User: The target is small nuclear ribonucleoprotein Sm D2 from Lotharella: MDDNNSKFGSGPFILLKKSLTASAKIYVLTNDHHKFTGYLRSFDKHCNLIIENVTEIWHEKKKNNKKIITKEKYSPIIFLRGDTIIIVSKFHAN

The starting antibody Fv, numbered sequentially along each chain, is: VH: DVHLQESGPGLVKPSQSLSLTCYVTGYSITSYAYWTWIRQFPGNKLEWMGYILSSGYTLYNPSLKNRISITRDTSKNQFFLKLNSVTAEDTASYYCAAPSPDDILAMKYWGQGTTLTVSS VL: QIVLTQSPAIMSASPGEKVTLTCSASSTIYTSAFYWYQQKPGSSPKLWIYSTSNLASGVPARFSGSGSGTSYSLTISSLEAEDGASYFCHQLYRSLSTFGGGTKLEIK

This is the structural model for those sequences.
Amino acid sequence: MDDNNSKFGSGPFILLKKSLTASAKIYVLTNDHHKFTGYLRSFDKHCNLIIENVTEIWHEKKKNNKKIITKEKYSPIIFLRGDTIIIVSKFHAN
Amino acid sequence: DVHLQESGPGLVKPSQSLSLTCYVTGYSITSYAYWTWIRQFPGNKLEWMGYILSSGYTLYNPSLKNRISITRDTSKNQFFLKLNSVTAEDTASYYCAAPSPDDILAMKYWGQGTTLTVSS
Amino acid sequence: QIVLTQSPAIMSASPGEKVTLTCSASSTIYTSAFYWYQQKPGSSPKLWIYSTSNLASGVPARFSGSGSGTSYSLTISSLEAEDGASYFCHQLYRSLSTFGGGTKLEIK
Repeated sequence: MDDNNSKFGSGPFILLKKSLTASAKIYVLTNDHHKFTGYLRSFDKHCNLIIENVTEIWHEKKKNNKKIITKEKYSPIIFLRGDTIIIVSKFHAN
Repeated sequence: DVHLQESGPGLVKPSQSLSLTCYVTGYSITSYAYWTWIRQFPGNKLEWMGYILSSGYTLYNPSLKNRISITRDTSKNQFFLKLNSVTAEDTASYYCAAPSPDDILAMKYWGQGTTLTVSS
Repeated sequence: QIVLTQSPAIMSASPGEKVTLTCSASSTIYTSAFYWYQQKPGSSPKLWIYSTSNLASGVPARFSGSGSGTSYSLTISSLEAEDGASYFCHQLYRSLSTFGGGTKLEIK
């Protein structure tokens, strides 16, 4: 019953396969510390991802006063390169 | 391997719409990551026009978003390009393309291309 | 939108010469999402180098790619007559794909 899980072999591929099948919302953290949430539509063996209805959140530091600003951007579709990904997990609203 | 072949009218008058078909064999268009249209102008410049995902969602080059439509017919294993209100600037060779299954960001499969001329 | 600039637009070289083609990006791009395509007259583009430095299947070992940030290059260590073609750089960022204007490499 889980023959397809063995094809992908390890943690993130198992989660990605289950998320794709369920059309589930995922969370992605990239190495530039950007956070993405959205619906997984495709992935490959390099963990490259196509995600839809994406909210992107990151933080910027203003040079002059060291204040941290939270930025947010909506994108209908985002392509993410697998080697930039630190974490992929199931999305939790809290 | 995926095989792609473009088909279209060759000549279109200004202000009309161009319509192109991409015939896909060797793979189902609903099982691949996405399908794309790319055009090449007479000076050799390449321009990405848009994607249609396996789910049917589309994403267009912002420079074309008010004129472009990409659609598909899953029963015929074909996808289509429509570009409205064409001008001479739209004269180009038009390619359909698809990514590598091993790297969904790389355009591995390309059709032969079809030349479309916009002329009065 | 990220702009890729290739210079020169036309380059001539003789067999046996080392040739370097350059591609500059208007802002930092991911090296893993940077590609080169070779196109011969009358043919469609062909994936040549993927992820900055990896040769596509069938590409001769005399080709190499390098770069990071905003500066990328394709190098042919010893030019052969069959290498005459146009070469295009390509990047994908977020969901927007852009190509460079191309460099036509002519064999003397």

Advisor: Structures and outcomes here are computed rather than measured, with each mutation's effect inferred from a predicted interface.

User: Does changing VH leucine 53 to tyrosine tighten binding?

Advisor: No, predicted binding is weaker. Leucine rests against the target's Ile50 and Ile77, while the candidate has no reliable placement. The ring may be too bulky there.

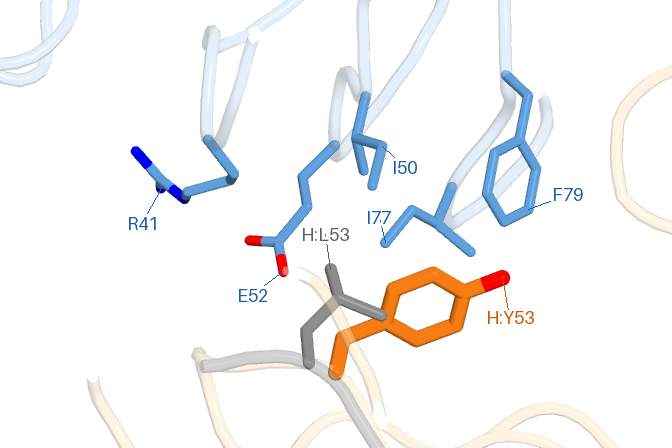
VH leucine 53 to tyrosine, with the old side chain gray, the new one orange, and target residues including Ile50 and Ile77 blue. The close-ups each come from a single predicted structure, whose polar contacts are dashed; the text follows the consensus of the predictions, so the two can differ.

User: Would you expect VH aspartate 103 to lysine with VH leucine 105 to valine to help?

Advisor: No, I'd expect them to hinder engagement. Aspartate forms a salt bridge with target Arg81, and leucine touches target Asn48, Phe79 and Arg81. No convincing complex emerges, perhaps through charge reversal, reduced packing or both.

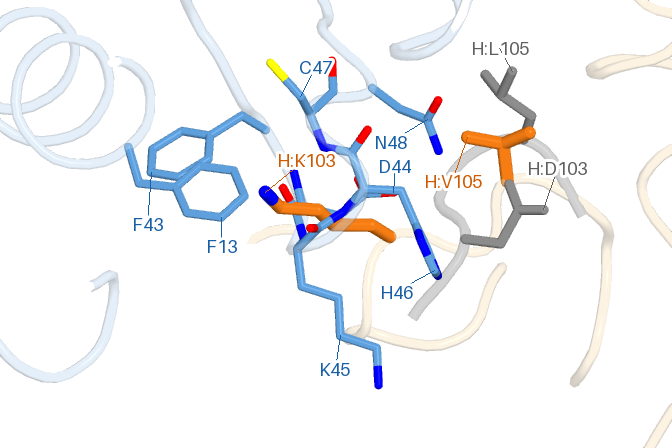
VH aspartate 103 to lysine and leucine 105 to valine, overlaid on the incumbent's pose near target Asp44 and Asn48.

User: How is binding affected by VH aspartate 102 to phenylalanine with VL serine 32 to arginine?

Advisor: Negatively, in the prediction. Aspartate pairs with target Lys45, and serine hydrogen-bonds to target Arg81 and Asp83. The new contacts are uncertain, but phenylalanine cannot keep that salt bridge.

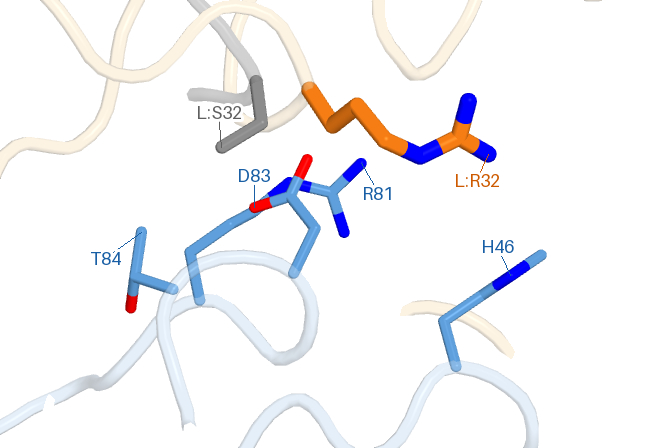
VL serine 32 to arginine, near target Arg81 and Asp83.

User: Does VH leucine 53 to glycine with VL serine 32 to histidine favour binding or disfavour it?

Advisor: It is predicted to disfavour it, leaving no dependable pose. Glycine removes the side chain that meets target Ile50 and Ile77, and histidine may disturb serine's hydrogen bonds.

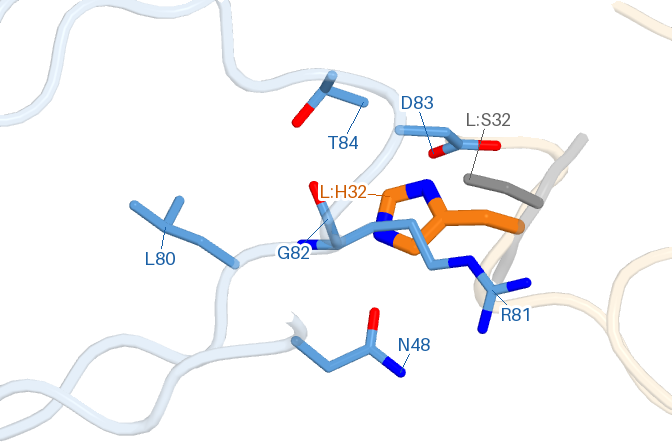
VL serine 32 to histidine, overlaid on the incumbent's pose near target Arg81 and Asp83.

User: Does VH tyrosine 51 to glutamine with VL serine 32 to aspartate give tighter binding?

Advisor: No, modelled binding is weaker and the geometry unresolved. The ring lying against target Phe79 is gone, and target Asp83 may repel the new aspartate.

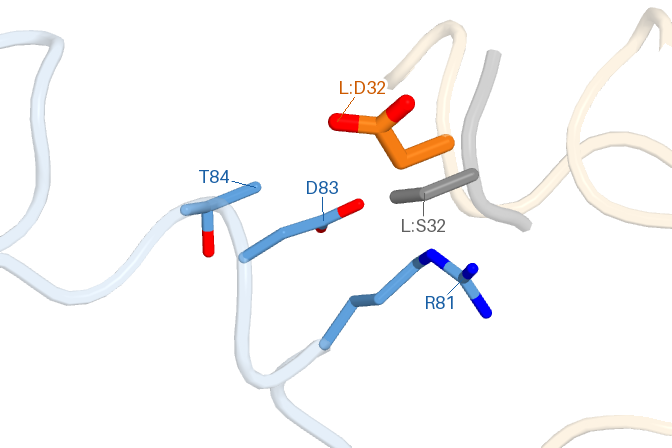
VL serine 32 to aspartate, near target Arg81, Asp83 and Thr84.

User: Should VH leucine 105 to tyrosine with VL serine 32 to glutamine help?

Advisor: No, they are expected to hinder engagement. Both original residues touch target Arg81. Larger replacements might crowd it, though the candidate cannot be placed reliably.

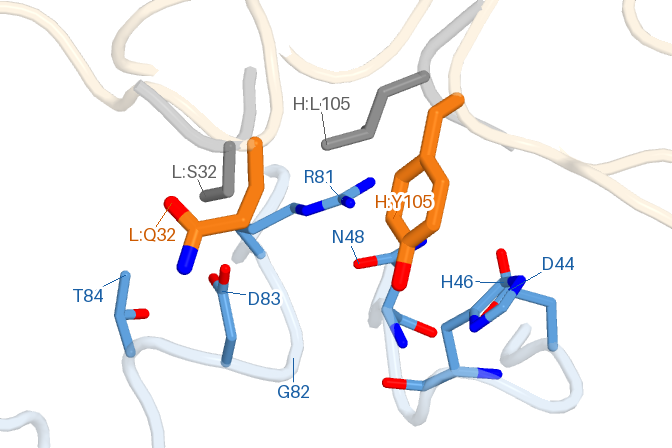
VH leucine 105 to tyrosine and VL serine 32 to glutamine, overlaid on the incumbent's pose near target Asn48 and Arg81.

User: How is binding affected by VL leucine 92 to isoleucine?

Advisor: It isn't, really, in the prediction, so the incumbent stays. Both isomers contact target Phe79, suggesting that either hydrophobic shape serves.

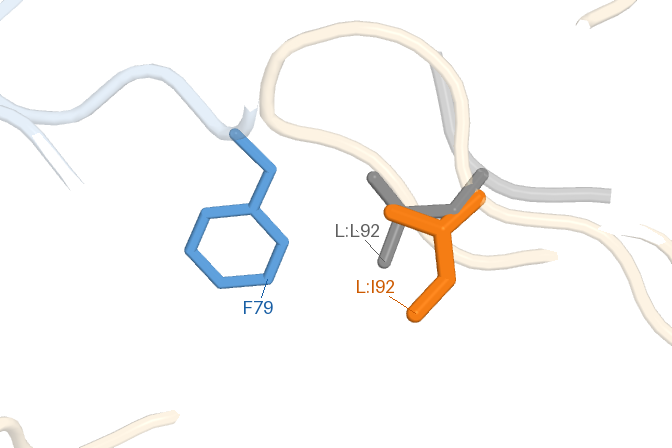
VL leucine 92 to isoleucine, beside target Phe79.

User: Does VH leucine 53 to arginine with VL leucine 92 to isoleucine favour binding or disfavour it?

Advisor: It disfavours predicted binding, with no clear pose. Isoleucine alone is neutral, so arginine is the likely cause, bringing charge to the target's hydrophobic Ile50 and Ile77.

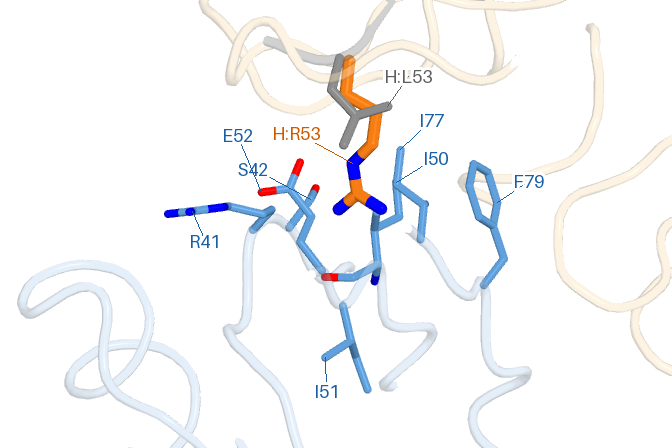
VH leucine 53 to arginine, overlaid on the incumbent's pose near target Arg41, Ile50 and Ile77.

User: Does VH isoleucine 104 to histidine tighten binding?

Advisor: No, computed binding weakens. This CDR-H3 isoleucine nestles among target Asp44, Asn48, Leu49 and Ile50. Histidine's placement is uncertain, but a polar ring probably fits less well.

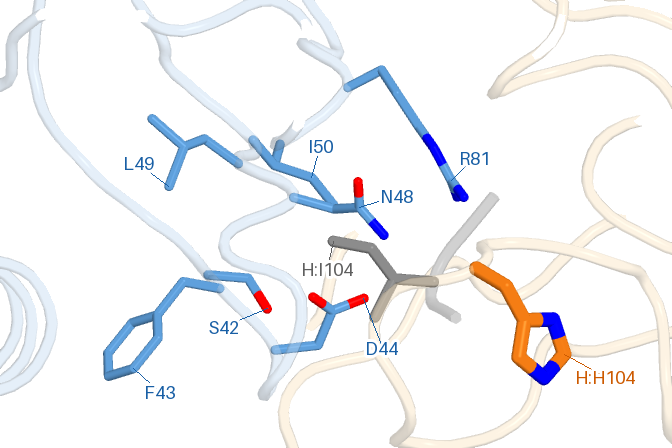
VH isoleucine 104 to histidine, overlaid on the incumbent's pose near target Asp44, Leu49 and Ile50.

User: Would you expect VH alanine 33 to histidine with VH leucine 59 to tryptophan to help?

Advisor: Yes, they are predicted to help, and this candidate becomes the incumbent. Alanine only grazes target Ser42, whereas histidine hydrogen-bonds to it. Leucine contacts target Ile77, and tryptophan lies against target Pro76. Either mutation could supply the gain, which comes despite VH Ser55 losing its hydrogen bond to target Glu52.

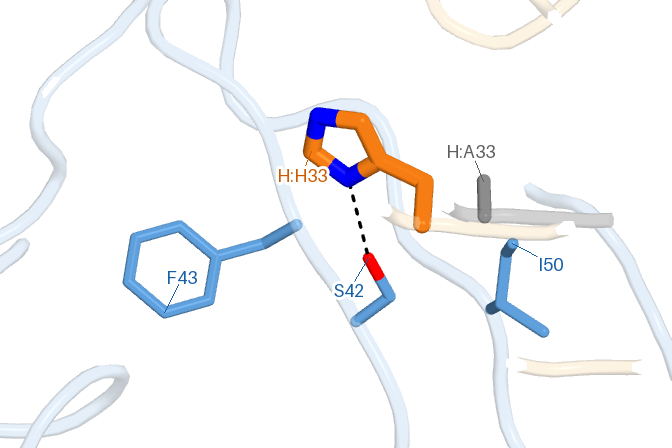
VH alanine 33 to histidine, near target Ser42, Phe43 and Ile50.

User: How is binding affected by VH leucine 105 to phenylalanine?

Advisor: Positively, by a large predicted margin, so it is carried forward. Phenylalanine keeps leucine's contacts with target Asn48, Phe79 and Arg81 and adds target Leu80. The larger nonpolar ring seems to fill this site better.

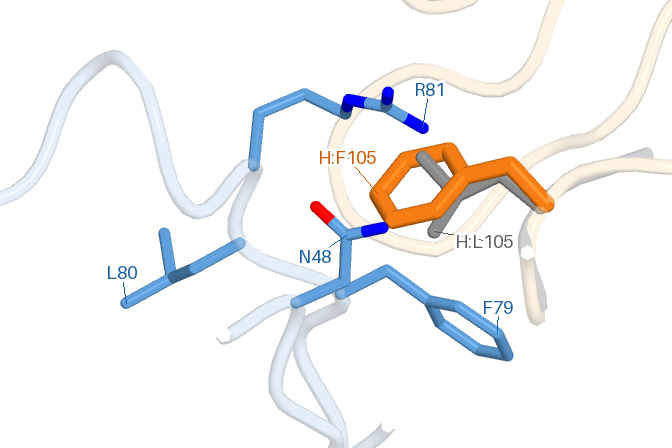
VH leucine 105 to phenylalanine, among target Asn48, Phe79, Leu80 and Arg81.

User: Does VH aspartate 102 to serine with VH isoleucine 104 to arginine favour binding or disfavour it?

Advisor: It strongly disfavours modelled binding, and no trustworthy complex emerges. Serine lacks the charge that pairs with target Lys45, and arginine probably suits target Leu49 and Ile50 poorly.

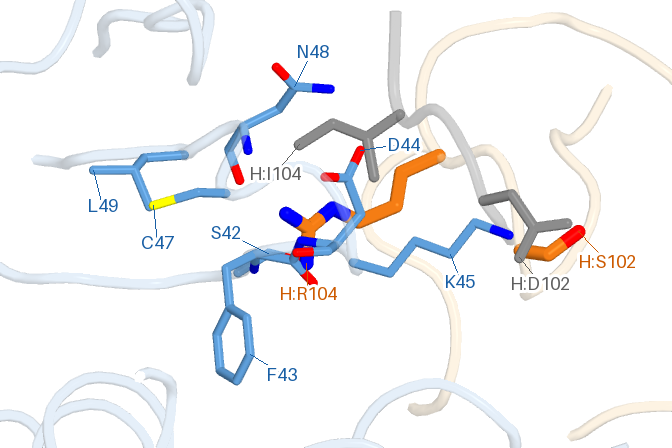
VH aspartate 102 to serine and isoleucine 104 to arginine, overlaid on the incumbent's pose near target Lys45 and Leu49.

User: With VH aspartate 102 to glycine and VH aspartate 103 to isoleucine, does the candidate bind more tightly than the incumbent?

Advisor: No, far less tightly, by prediction. Its pose is unresolved, but neither replacement can keep the salt bridges to target Lys45 and Arg81, which plausibly explains the loss.

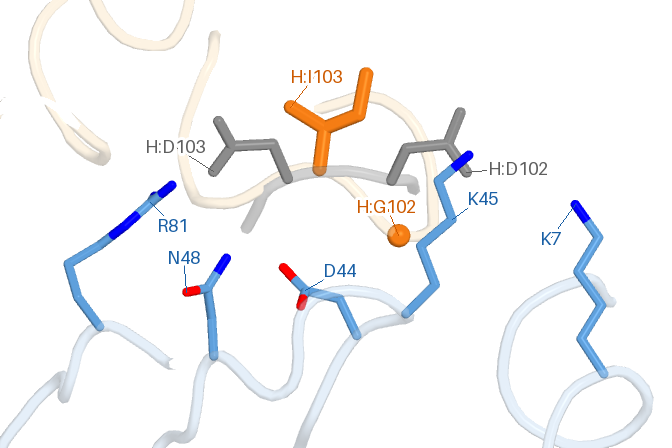
VH aspartate 102 to glycine and aspartate 103 to isoleucine, overlaid on the incumbent's pose near target Lys45 and Arg81.

User: Should VH tyrosine 57 to serine with VL serine 32 to threonine help?

Advisor: Yes, they are expected to help, and both join the incumbent. Where tyrosine leans on target Glu52, serine hydrogen-bonds to it. Threonine keeps the hydrogen bonds to target Arg81 and Asp83 and adds packing against the latter. Their contributions cannot be separated.

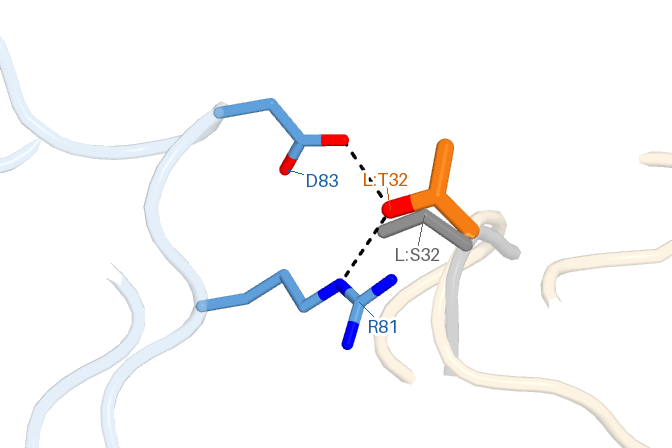
VL serine 32 to threonine, beside target Arg81 and Asp83.

User: How is binding affected by VH phenylalanine 105 to tyrosine?

Advisor: Very negatively, in the prediction, with no reliable pose. Only a hydroxyl is added, so the site formed by target Asn48, Phe79, Leu80 and Arg81 may lack room or a hydrogen-bond partner for it.

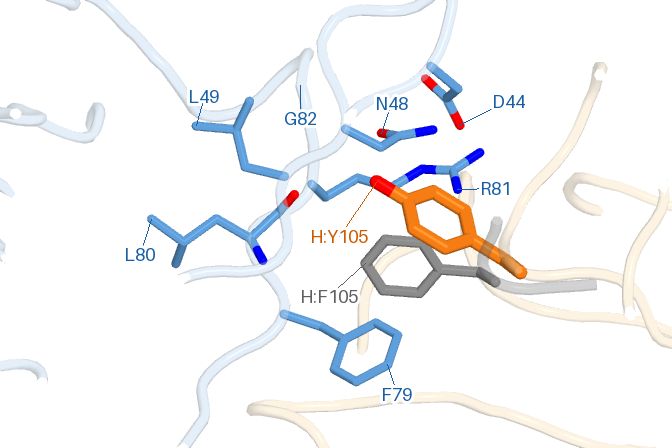
VH phenylalanine 105 to tyrosine, overlaid on the incumbent's pose near target Asn48, Phe79 and Leu80.

User: Does VL threonine 32 to leucine with VL serine 95 to glycine favour binding or disfavour it?

Advisor: It strongly disfavours computed binding. Leucine keeps the backbone hydrogen bond to target Arg81 but loses the side-chain bonds to target Arg81 and Asp83. VL position 95 makes little contact either way, though neighbouring VL Arg94 loses its backbone bond to target Phe79. Either mutation could be responsible.

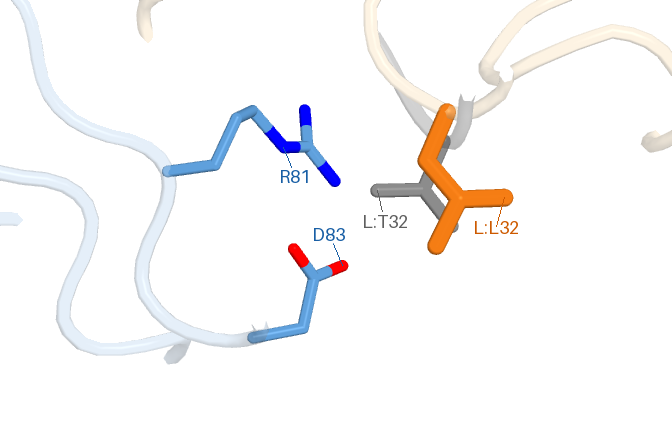
VL threonine 32 to leucine, beside target Arg81 and Asp83.

User: Does VH tyrosine 51 to aspartate with VL leucine 92 to alanine tighten binding?

Advisor: No, predicted binding is far weaker. Both original residues press against target Phe79, whereas aspartate only brushes it and alanine makes no lasting target contact. Uncovering that ring is probably costly.

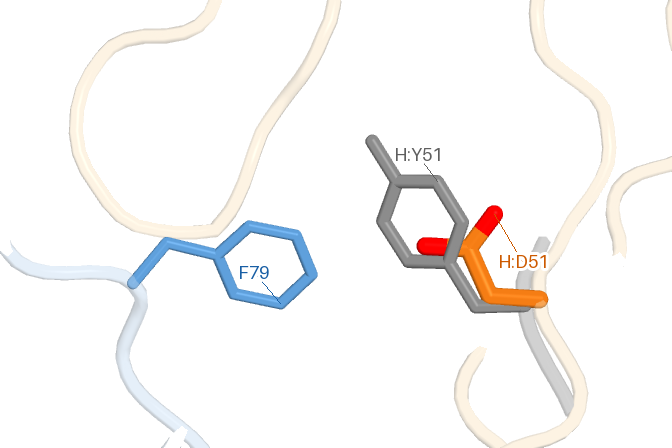
VH tyrosine 51 to aspartate, beside target Phe79.

User: Would you expect VH threonine 58 to arginine to help?

Advisor: No, modelled engagement seems unaffected, so the incumbent stays. Both residues merely skim target Ile77.

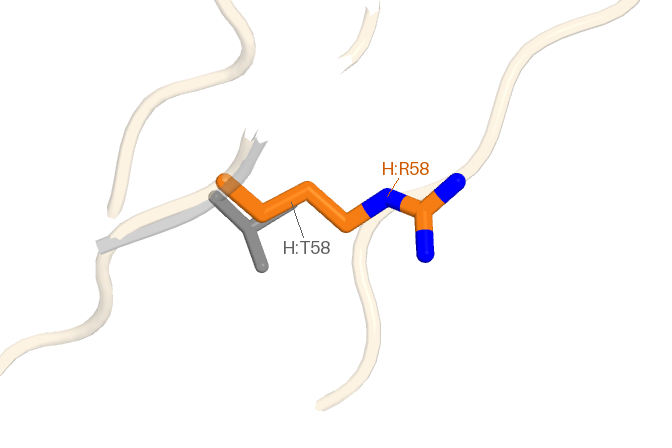
VH threonine 58 to arginine, with no target residue close enough to draw.

User: Which design is best overall, and what does this target want?

Advisor: The best carries VH His33, Ser57, Trp59 and Phe105 with VL Thr32, and is predicted to bind far better than the start: VH: DVHLQESGPGLVKPSQSLSLTCYVTGYSITSYHYWTWIRQFPGNKLEWMGYILSSGSTWYNPSLKNRISITRDTSKNQFFLKLNSVTAEDTASYYCAAPSPDDIFAMKYWGQGTTLTVSS VL: QIVLTQSPAIMSASPGEKVTLTCSASSTIYTTAFYWYQQKPGSSPKLWIYSTSNLASGVPARFSGSGSGTSYSLTISSLEAEDGASYFCHQLYRSLSTFGGGTKLEIK

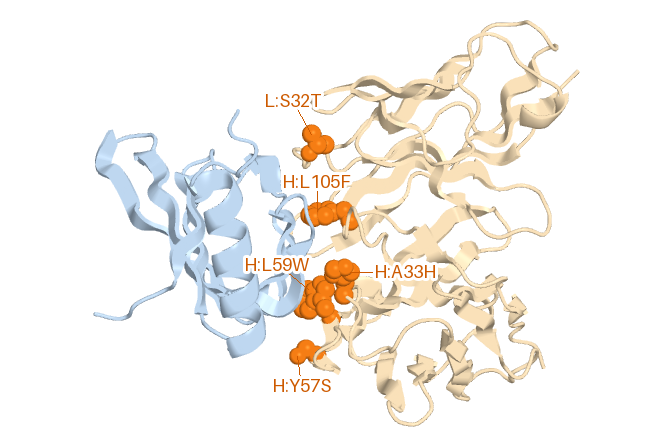
The final complex, with the target pale blue, the binder pale orange and the changed side chains as orange spheres.

The predictions favour a hydrophobic centre around target Ile50 and Phe79. Phenylalanine at VH 105 is the clearest single gain. Around it, they favour aliphatic side chains at VH 53, VH 104 and VL 92, and probably the ring of VH Tyr51.

The polar preferences rest on paired mutations and are less certain: aspartates at VH 102 and 103 for target Lys45 and Arg81, and a small hydroxyl side chain at VL 32 for target Arg81 and Asp83. Hydrogen bonds from VH His33 and Ser57, and packing by VH Trp59, also accompany gains.

The predictions argue against tyrosine at VH 53 or 105, charged or polar replacements in the hydrophobic centre, large or charged residues at VL 32, and giving up the CDR-H3 salt bridges.